At the centre of this binding site stands a lysine that the starting antibody holds in a cage of negative charge. Three acidic side chains from the heavy chain reach toward it, while a leucine and a tyrosine from the light chain lie against it. The lysine belongs to a DUF5666 domain-containing protein from Dermacoccaceae, and the binder is an antibody Fv, a heavy and a light variable domain whose CDR loops make most of the contacts. The binding effects described here, like the structures, are computed inferences, not observations.

Target, DUF5666 domain-containing protein: MNIQRTTLVIALAAATSLTASACSQGSGEDQASGPTKTAHLSHSFDVTDQRAVAGWSDRIFVGTVEAKTGSKSRVKDLPAGQWKVRVKETIKGPQLQVQTVSQTGGKDADGTVILMDGDPILVKGKTYIFAGRYDPRTDTVVVVSKYGDVPVSDVADTKVNAMKASAKNPKAVHKPAI

Starting design, heavy then light chain: VH: EVKLEESGGGLVQPGGSMKLSCAASGFDFSPSSIDWVRQSPEKGLEWVAEIKSKSKGGAIHYAESVKGRFTVSRDDSKSSVYLQMNSLRAEDTGIYYCSGMAEVYWGQGTLVTVSA VL: QVVLTQSPGIMSASPGEKVTITCSASSSVDFMYWFQQKPGTSPKLWIYSTSNLLSGVPARFRGSGSGTSYSLTISRMEAEDAATYYCQQLEDPPYTFGGGTKLEIK

Computed backbone of the complex, before any changes:
Amino acid sequence: MNIQRTTLVIALAAATSLTASACSQGSGEDQASGPTKTAHLSHSFDVTDQRAVAGWSDRIFVGTVEAKTGSKSRVKDLPAGQWKVRVKETIKGPQLQVQTVSQTGGKDADGTVILMDGDPILVKGKTYIFAGRYDPRTDTVVVVSKYGDVPVSDVADTKVNAMKASAKNPKAVHKPAI
Amino acid sequence: EVKLEESGGGLVQPGGSMKLSCAASGFDFSPSSIDWVRQSPEKGLEWVAEIKSKSKGGAIHYAESVKGRFTVSRDDSKSSVYLQMNSLRAEDTGIYYCSGMAEVYWGQGTLVTVSA
Amino acid sequence: QVVLTQSPGIMSASPGEKVTITCSASSSVDFMYWFQQKPGTSPKLWIYSTSNLLSGVPARFRGSGSGTSYSLTISRMEAEDAATYYCQQLEDPPYTFGGGTKLEIK
Repeated sequence: MNIQRTTLVIALAAATSLTASACSQGSGEDQASGPTKTAHLSHSFDVTDQRAVAGWSDRIFVGTVEAKTGSKSRVKDLPAGQWKVRVKETIKGPQLQVQTVSQTGGKDADGTVILMDGDPILVKGKTYIFAGRYDPRTDTVVVVSKYGDVPVSDVADTKVNAMKASAKNPKAVHKPAI
Repeated sequence: EVKLEESGGGLVQPGGSMKLSCAASGFDFSPSSIDWVRQSPEKGLEWVAEIKSKSKGGAIHYAESVKGRFTVSRDDSKSSVYLQMNSLRAEDTGIYYCSGMAEVYWGQGTLVTVSA
Repeated sequence: QVVLTQSPGIMSASPGEKVTITCSASSSVDFMYWFQQKPGTSPKLWIYSTSNLLSGVPARFRGSGSGTSYSLTISRMEAEDAATYYCQQLEDPPYTFGGGTKLEIK
């Protein structure tokens, strides 16, 4: 009968002075050298448990980021990005060549970078395991911050095999409608 | 612990002025936007004003019902937001809340009564 | 400005009953936000971005909708769910609220 009492906490850590080297990708227009701050949202399940992430997610796939396609935020005052992803391998969900993901975090108007749980902003040309909930209203996969956009070298990366195993043996987690 | 705390409410006559304060602690205030929301039995919850953080361009917006009479300001060095209310009317009576952090955090409210 | 109309204004439900509260917008919005308020307390954000429950919100709550039609549903009413519920749009200022729905336990 005990209800989990978790308060949603959005905490922005104080900016440290230098962030330039963390984002040095050479010629990208999306790169910023402004202050970096971290926001935090509490989750209703253990996001560090990969089997729980697999149970939570409607779609899991490996893909390479092609472009940022939008900045529509799902939470007031937290920036976000929509990213076109070329799918290399589907682990869970429909077999598609391209999917759009939504990542919470991004740049504010003055260049300040807001990261959700320290989740680095997606990088064009980089390959990730994506895991998250599909929102049919926006046709996007809303990724689990940090644990649902895991960088990998390619489809043969051992992290891909670990996620496939987790998807075959997921934990049952409560999934509210998205 | 994250806190938002309103102060400065009380009794005031129509046409009078009052300044409310919202003090924040337990989080990084500077990138946060803050809203003022009021509540009365007749109207329920009514959004009053917003002041966005400097990192979001510092924009200020008001409800039409208070535009020209109310002024919101912020002092990041004191982690505070203020609501200056002038030319007060009976319909401005209510509990005034500040809210922030994507509307997750709310203060306890401060009562403003505008009565002859 | 976007006008939000909640229905019903007041309702009662027995324990175990399904409850549906609606919020109708005068023009299309992308997301709806829901707040729960109990007497003598501040509003609490309950559901954000239409369908996302905050941590600690019971799984019996559900948010849904799109465009101009949004709802909050409780699959099985419990005594602790008696409260006033408000919808709000947070897309563009003015960030209007609905008029509220007072939900009472029978």

Numbering runs sequentially along each chain. The prefixes H: and L: mark the binder's heavy and light chains; the target's residues carry no prefix.

The caged lysine is target Lys76. H:Asp35, H:Glu50 and H:Glu103 form salt bridges with it, and L:Leu90 and L:Tyr95 pack against it. Next door, target Asp77 pairs with H:Lys52. Further along, H:Ser55 and H:Lys56 meet target Asp108, and H:Asp28 pairs with target Lys37. The target's greasy N-terminal stretch, including Leu8, Ile10 and Leu12, lies against the heavy chain, while the light chain covers the loop from Lys72 to Val75.

Engineered into the best design so far, the L:p.Glu91Trp mutation is predicted to loosen binding to the target. L:Glu91 sits in CDR-L3 and forms a salt bridge with target Lys72. The tryptophan packs on target Ser73 instead, and the pose shifts, with H:Asp28 and H:Pro31 losing their contacts to target Leu12. A likely reason is that tryptophan has no negative charge to offer the lysine. The starting design carries on unchanged.

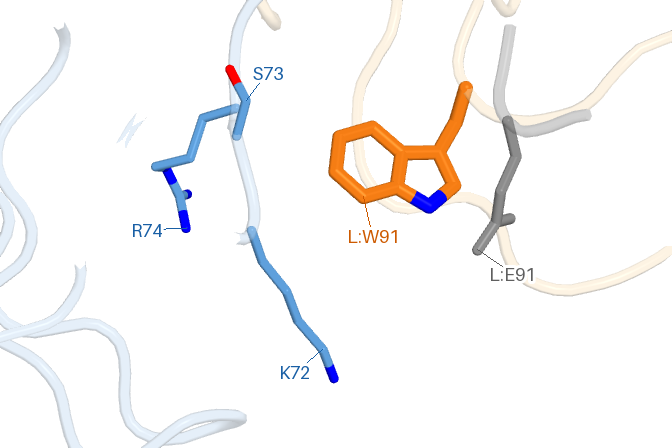
L:p.Glu91Trp with target residues Lys72, Ser73 and Arg74; the old side chain is gray, the new one orange and the target blue. Throughout, dashed lines are the polar contacts of just the one model drawn; the description keeps to bonds found in a majority of the models.

The interaction between the target and the H:p.Asp28His variant is predicted to suffer. In CDR-H1, H:Asp28 forms a salt bridge with target Lys37, packs on target Leu12 and pairs with it backbone to backbone. The histidine makes only fleeting contact with target Ala13 and Ala14. Losing the acid that answers Lys37 probably matters, since histidine cannot supply a negative charge. The aspartate stays.

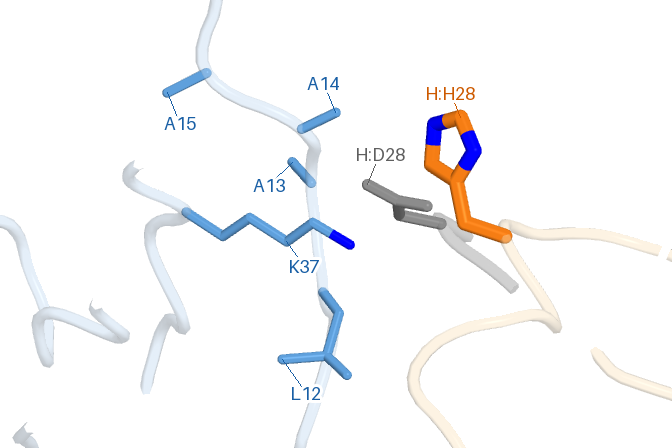
H:p.Asp28His with target residues Leu12, Ala13, Ala14, Ala15 and Lys37.

Versus the best design so far, the L:p.Tyr95Glu variant is probably the weaker binder, by a wide margin. L:Tyr95, in CDR-L3, lays its aromatic ring against target Lys76. With glutamate there, the model no longer settles on a binding arrangement it trusts, so the new contacts can't be read. An acid beside a lysine sounds attractive, but this lysine already has acidic partners; what the site loses is the ring, which is probably the greater cost. The tyrosine is kept.

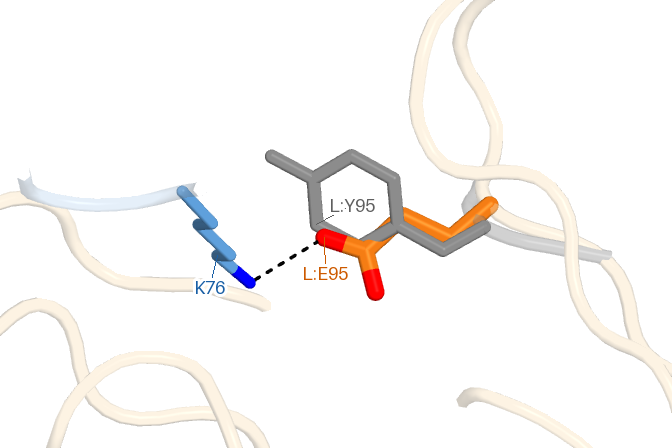
L:p.Tyr95Glu with target residue Lys76.

The predicted effect of L:p.Ser49Val on binding is unfavorable. L:Ser49, in CDR-L2, uses its side chain to hydrogen-bond to the backbone of target Arg74, and also packs on that residue. Valine still packs there but makes no hydrogen bond. The simplest inference is that a greasy side chain cannot replace the serine's hydroxyl. Contacts to target Leu12 and Ile10 also disappear on the heavy-chain side. The best design so far still has its serine.

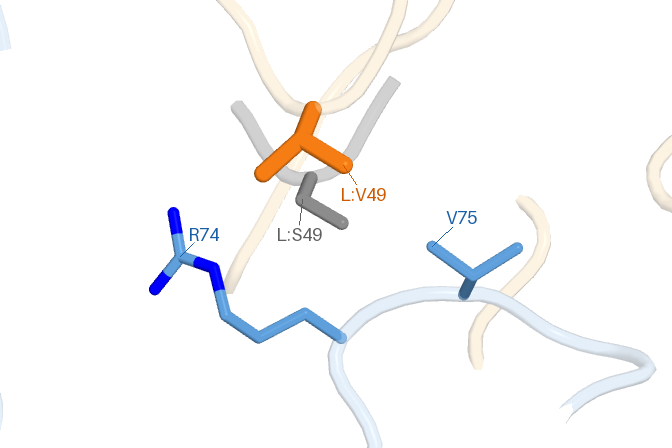
L:p.Ser49Val with target residues Arg74 and Val75.

The H:p.Ser55Leu change is predicted to hurt binding, and badly. H:Ser55 sits in CDR-H2, where its side chain hydrogen-bonds to target Asp108 while its backbone pairs with target Ala109 and Asp110. For the leucine, no reliable pose emerges. Leucine is both bulkier than serine and unable to hydrogen-bond through its side chain, and either could be at fault. The design goes forward without it.

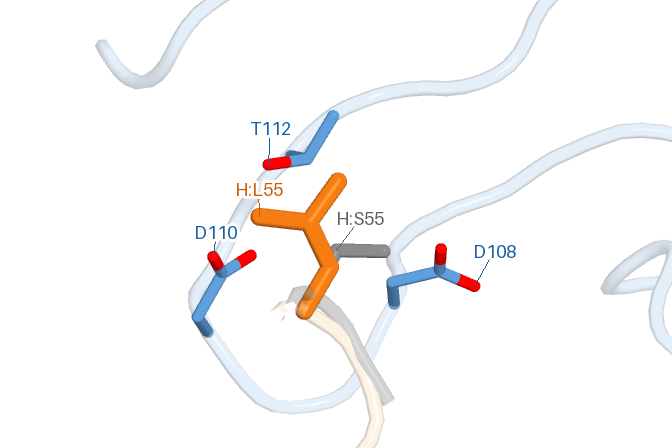
H:p.Ser55Leu laid onto the earlier design's pose, with target residues Asp108, Asp110 and Thr112.

Predicted binding change for H:p.Val104Ala: an increase. H:Val104, in CDR-H3, packs on target Leu8 and Ile10, and the alanine has no lasting contact with the target at all. On the light chain, the side chain of L:Tyr33 moves its hydrogen bond from the backbone of target Arg74 to the backbone of target Lys76. Contacts are lost as well as gained, so they do not explain the improvement. H:Ala104 is now part of the best design so far.

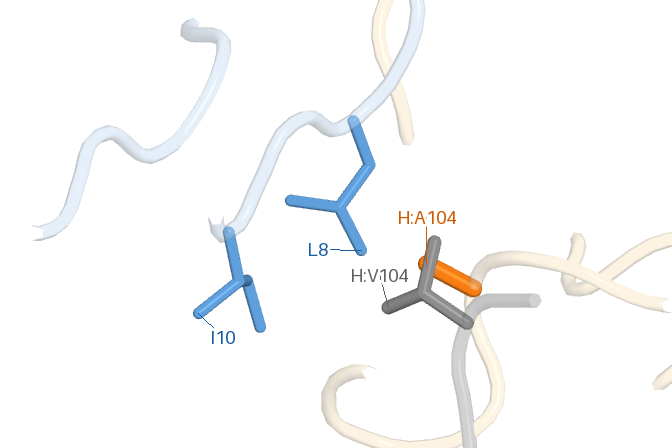
H:p.Val104Ala with target residues Leu8 and Ile10.

Engineered into this updated design, the L:p.Tyr33Phe mutation is predicted to loosen binding to the target severely. L:Tyr33 is in CDR-L1, and its side chain now hydrogen-bonds to the backbone of target Lys76. Phenylalanine keeps the ring but lacks the hydroxyl, and it only grazes target Arg74. Since the hydroxyl is all that the mutation removes, the lost hydrogen bond is the likely cause. The tyrosine remains.

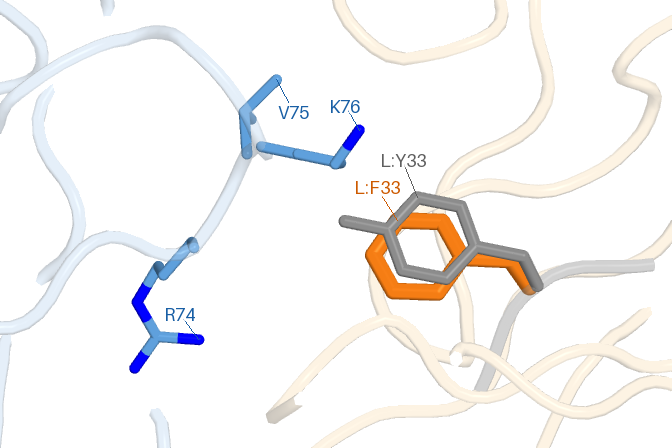
L:p.Tyr33Phe with target residues Arg74, Val75 and Lys76.

The interaction between the target and the double variant H:p.Asp28Tyr plus H:p.Met101Ile is predicted to suffer. H:Asp28 pairs with target Lys37 and packs on target Leu12; the tyrosine packs on both but forms no salt bridge. In CDR-H3, H:Met101 packs on target Val9 and Ile10, whereas the isoleucine finds no steady partner. The missing negative charge near Lys37 is a plausible contributor, but the two mutations arrive together and their shares can't be separated. Neither is carried forward.

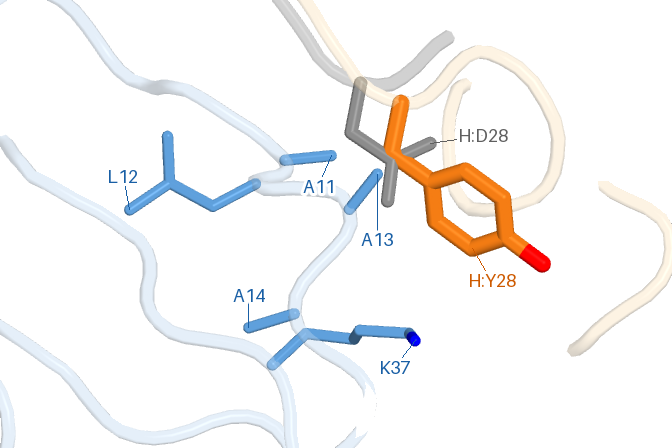
H:p.Asp28Tyr with target residues Ala11, Leu12, Ala13, Ala14 and Lys37.

Versus the best design so far, the H:p.Ser55Ala variant is probably the weaker binder, again by a wide margin. Alanine is smaller than serine, so bulk is not the issue here. The side-chain hydrogen bond to target Asp108 is gone, and the new residue makes only loose contact with Asp108, Ala109 and Asp110. The loss of the hydroxyl is the likely reason, and it would also have counted against leucine. Serine holds its place.

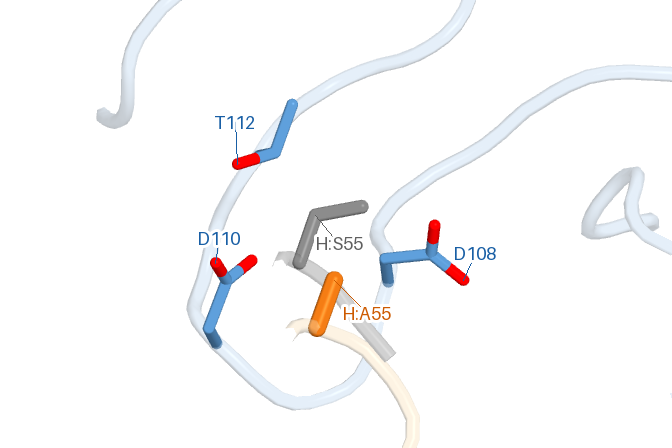
H:p.Ser55Ala with target residues Asp108, Asp110 and Thr112.

The predicted effect of H:p.Pro31Phe on binding is favorable. H:Pro31, in CDR-H1, packs on target Leu12 and Lys37. The phenylalanine keeps hold of Lys37 and reaches target Ile114 in place of Leu12, with some shift in the overall pose. A larger, aromatic side chain probably offers more surface to the lysine's carbon chain and to the isoleucine. H:Phe31 joins H:Ala104 in the best design so far.

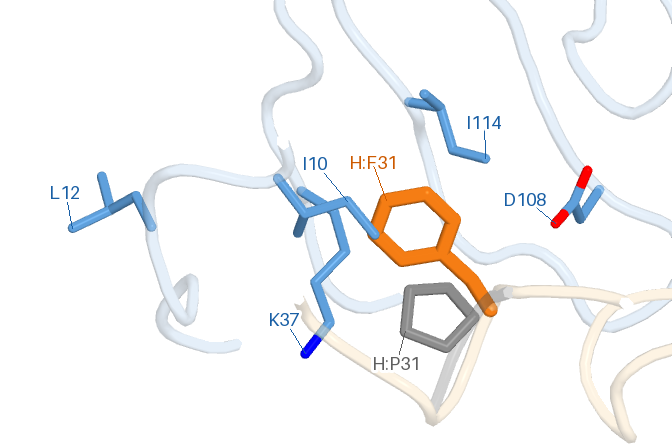
H:p.Pro31Phe with target residues Ile10, Leu12, Lys37, Asp108 and Ile114.

The paired change H:p.Phe31Pro and H:p.Lys56Arg is predicted to hurt binding badly. The first restores the original proline, which now only brushes target Lys37 and no longer meets Ile114. The second, in CDR-H2, swaps one positive side chain for another: arginine forms salt bridges with target Asp77 and Asp108, but gives up lysine's hydrogen bond to the backbone of Asp77 and its packing on Asp108. Losing the aromatic surface may well contribute, though the pair cannot show how much belongs to each mutation. H:Phe31 and H:Lys56 both stay.

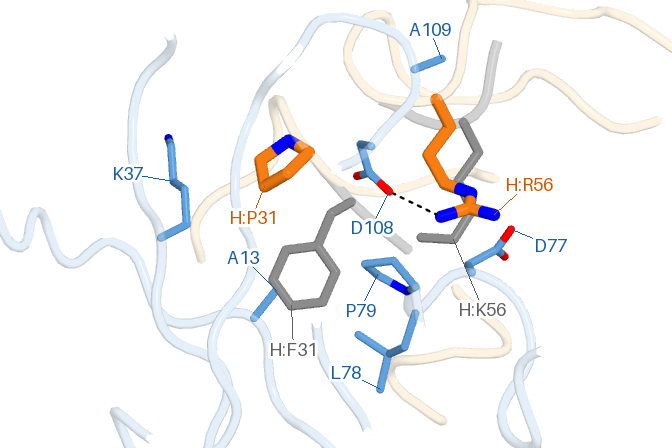
H:p.Phe31Pro and H:p.Lys56Arg with target residues Ala13, Lys37, Asp77, Leu78, Pro79, Asp108 and Ala109.

Predicted binding change for H:p.Ser55Ala, this time beside H:Phe31: a large decrease. The serine has the same partners as before, its side chain on target Asp108 and its backbone on Ala109 and Asp110. With alanine, the model gives no dependable pose. The missing hydroxyl remains the likeliest explanation, and the new phenylalanine evidently does not compensate for it. The best design so far is unaltered.

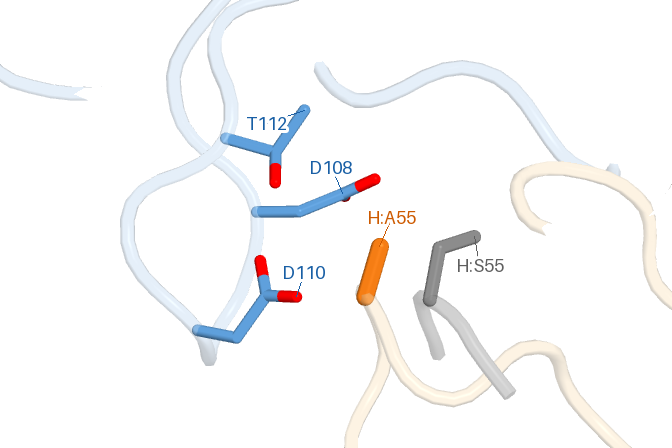
H:p.Ser55Ala, in the design carrying H:Phe31, with target residues Asp108, Asp110 and Thr112.

Engineered together into the best design so far, the H:p.Ser32Leu and L:p.Glu91Asp mutations are predicted to tighten binding to the target. H:Ser32, in CDR-H1, has no steady target contact, and neither does the leucine. L:Glu91 by this stage only skims target Lys72, and the shorter aspartate keeps the negative charge without a lasting contact. Elsewhere, H:Asp35 comes close to target Asp77 and H:Lys52 to target Lys76, both pairs of like charge that should not help. The contacts leave the gain unexplained, and it cannot be assigned to either mutation. Both are carried forward.

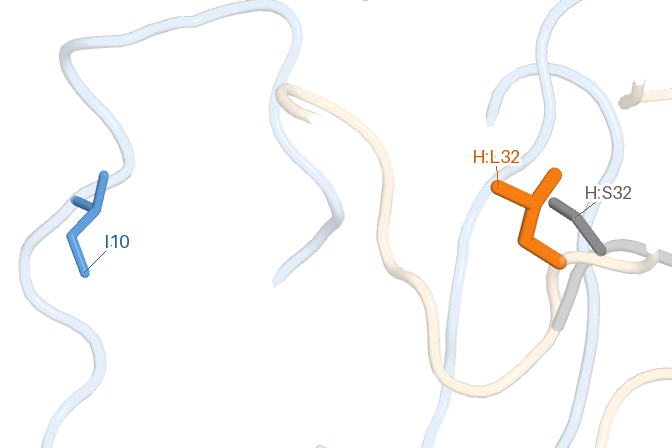
H:p.Ser32Leu with target residue Ile10.

The interaction between the target and the double variant H:p.Ser55Ala plus L:p.Leu54Ile is predicted to suffer greatly. H:Ala55 keeps the backbone pairing with target Ala109 and Asp110 but loses the side-chain hydrogen bond to Asp108. In CDR-L2, L:Leu54 lightly touches target residues Ser42 to Ser44, and the isoleucine lightly touches Thr6 and Leu8 instead. The pose shifts, and H:Asp28 stops packing on target Lys37. The absent serine hydroxyl is again a likely factor, although the isoleucine's share is unknown. Neither mutation is kept.

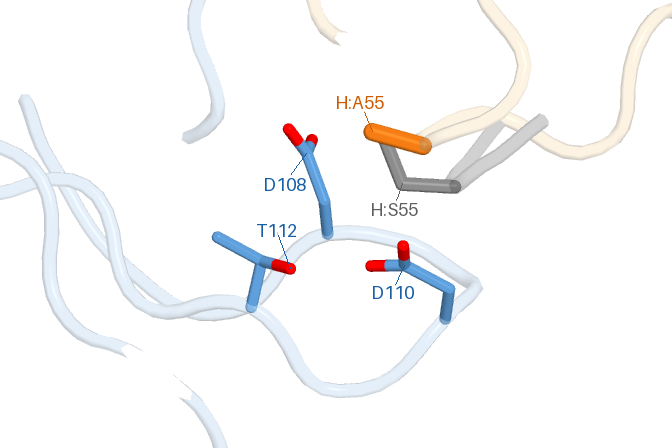
H:p.Ser55Ala, from the variant that also carries L:p.Leu54Ile, with target residues Asp108, Asp110 and Thr112.

The overall best is therefore the design with H:Phe31, H:Leu32, H:Ala104 and L:Asp91, predicted to bind far better than the starting one.

Final design, heavy then light chain: VH: EVKLEESGGGLVQPGGSMKLSCAASGFDFSFLSIDWVRQSPEKGLEWVAEIKSKSKGGAIHYAESVKGRFTVSRDDSKSSVYLQMNSLRAEDTGIYYCSGMAEAYWGQGTLVTVSA VL: QVVLTQSPGIMSASPGEKVTITCSASSSVDFMYWFQQKPGTSPKLWIYSTSNLLSGVPARFRGSGSGTSYSLTISRMEAEDAATYYCQQLDDPPYTFGGGTKLEIK

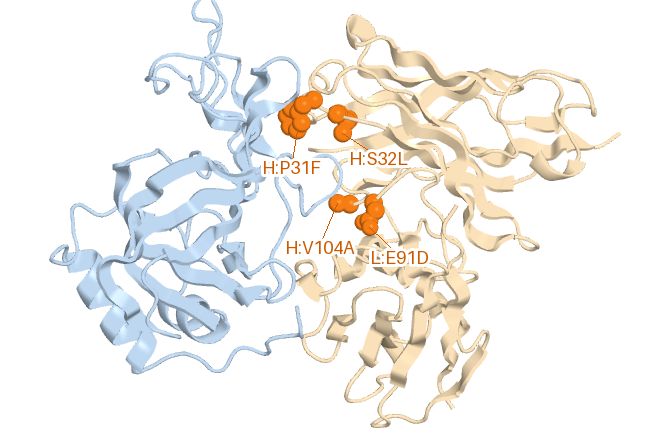
The whole final complex, with the target in pale blue, the binder in pale orange and the side chains that differ from the start as orange spheres.

What the predictions favor for this target is, first, a match of charges. Target Lys76 keeps its acidic cage of H:Asp35, H:Glu50 and H:Glu103 in the final model, though no variant tests those three. Target Lys37 favors an acid at H:28: histidine and tyrosine both fare worse there, the latter alongside a second mutation. A positive side chain at H:56 suits target Asp77 and Asp108. Lysine is the safer choice, since arginine appears only in a losing pair.

Second, small polar groups carry much of the interface. H:55 calls for serine, with its hydroxyl on target Asp108; alanine and leucine are both predicted to be very costly, and backbone pairing alone does not seem to rescue alanine. L:Tyr33 needs its hydroxyl as well as its ring, and L:49 favors serine over valine for the hydrogen bond to the backbone of target Arg74.

Third, aromatic surface belongs beside the lysines: tyrosine at L:95 against Lys76, where glutamate is strongly disfavored, and phenylalanine at H:31 against Lys37 and Ile114.

Some preferences remain only partly understood. Alanine is favored over valine at H:104 despite making no steady contact. At L:91, tryptophan is disfavored, while aspartate is acceptable in a winning pair whose credit is shared with leucine at H:32. The things to avoid are removing a charge that faces a target lysine, trading a hydrogen-bonding hydroxyl for a greasy side chain, and assuming that more contact always means a better predicted binder.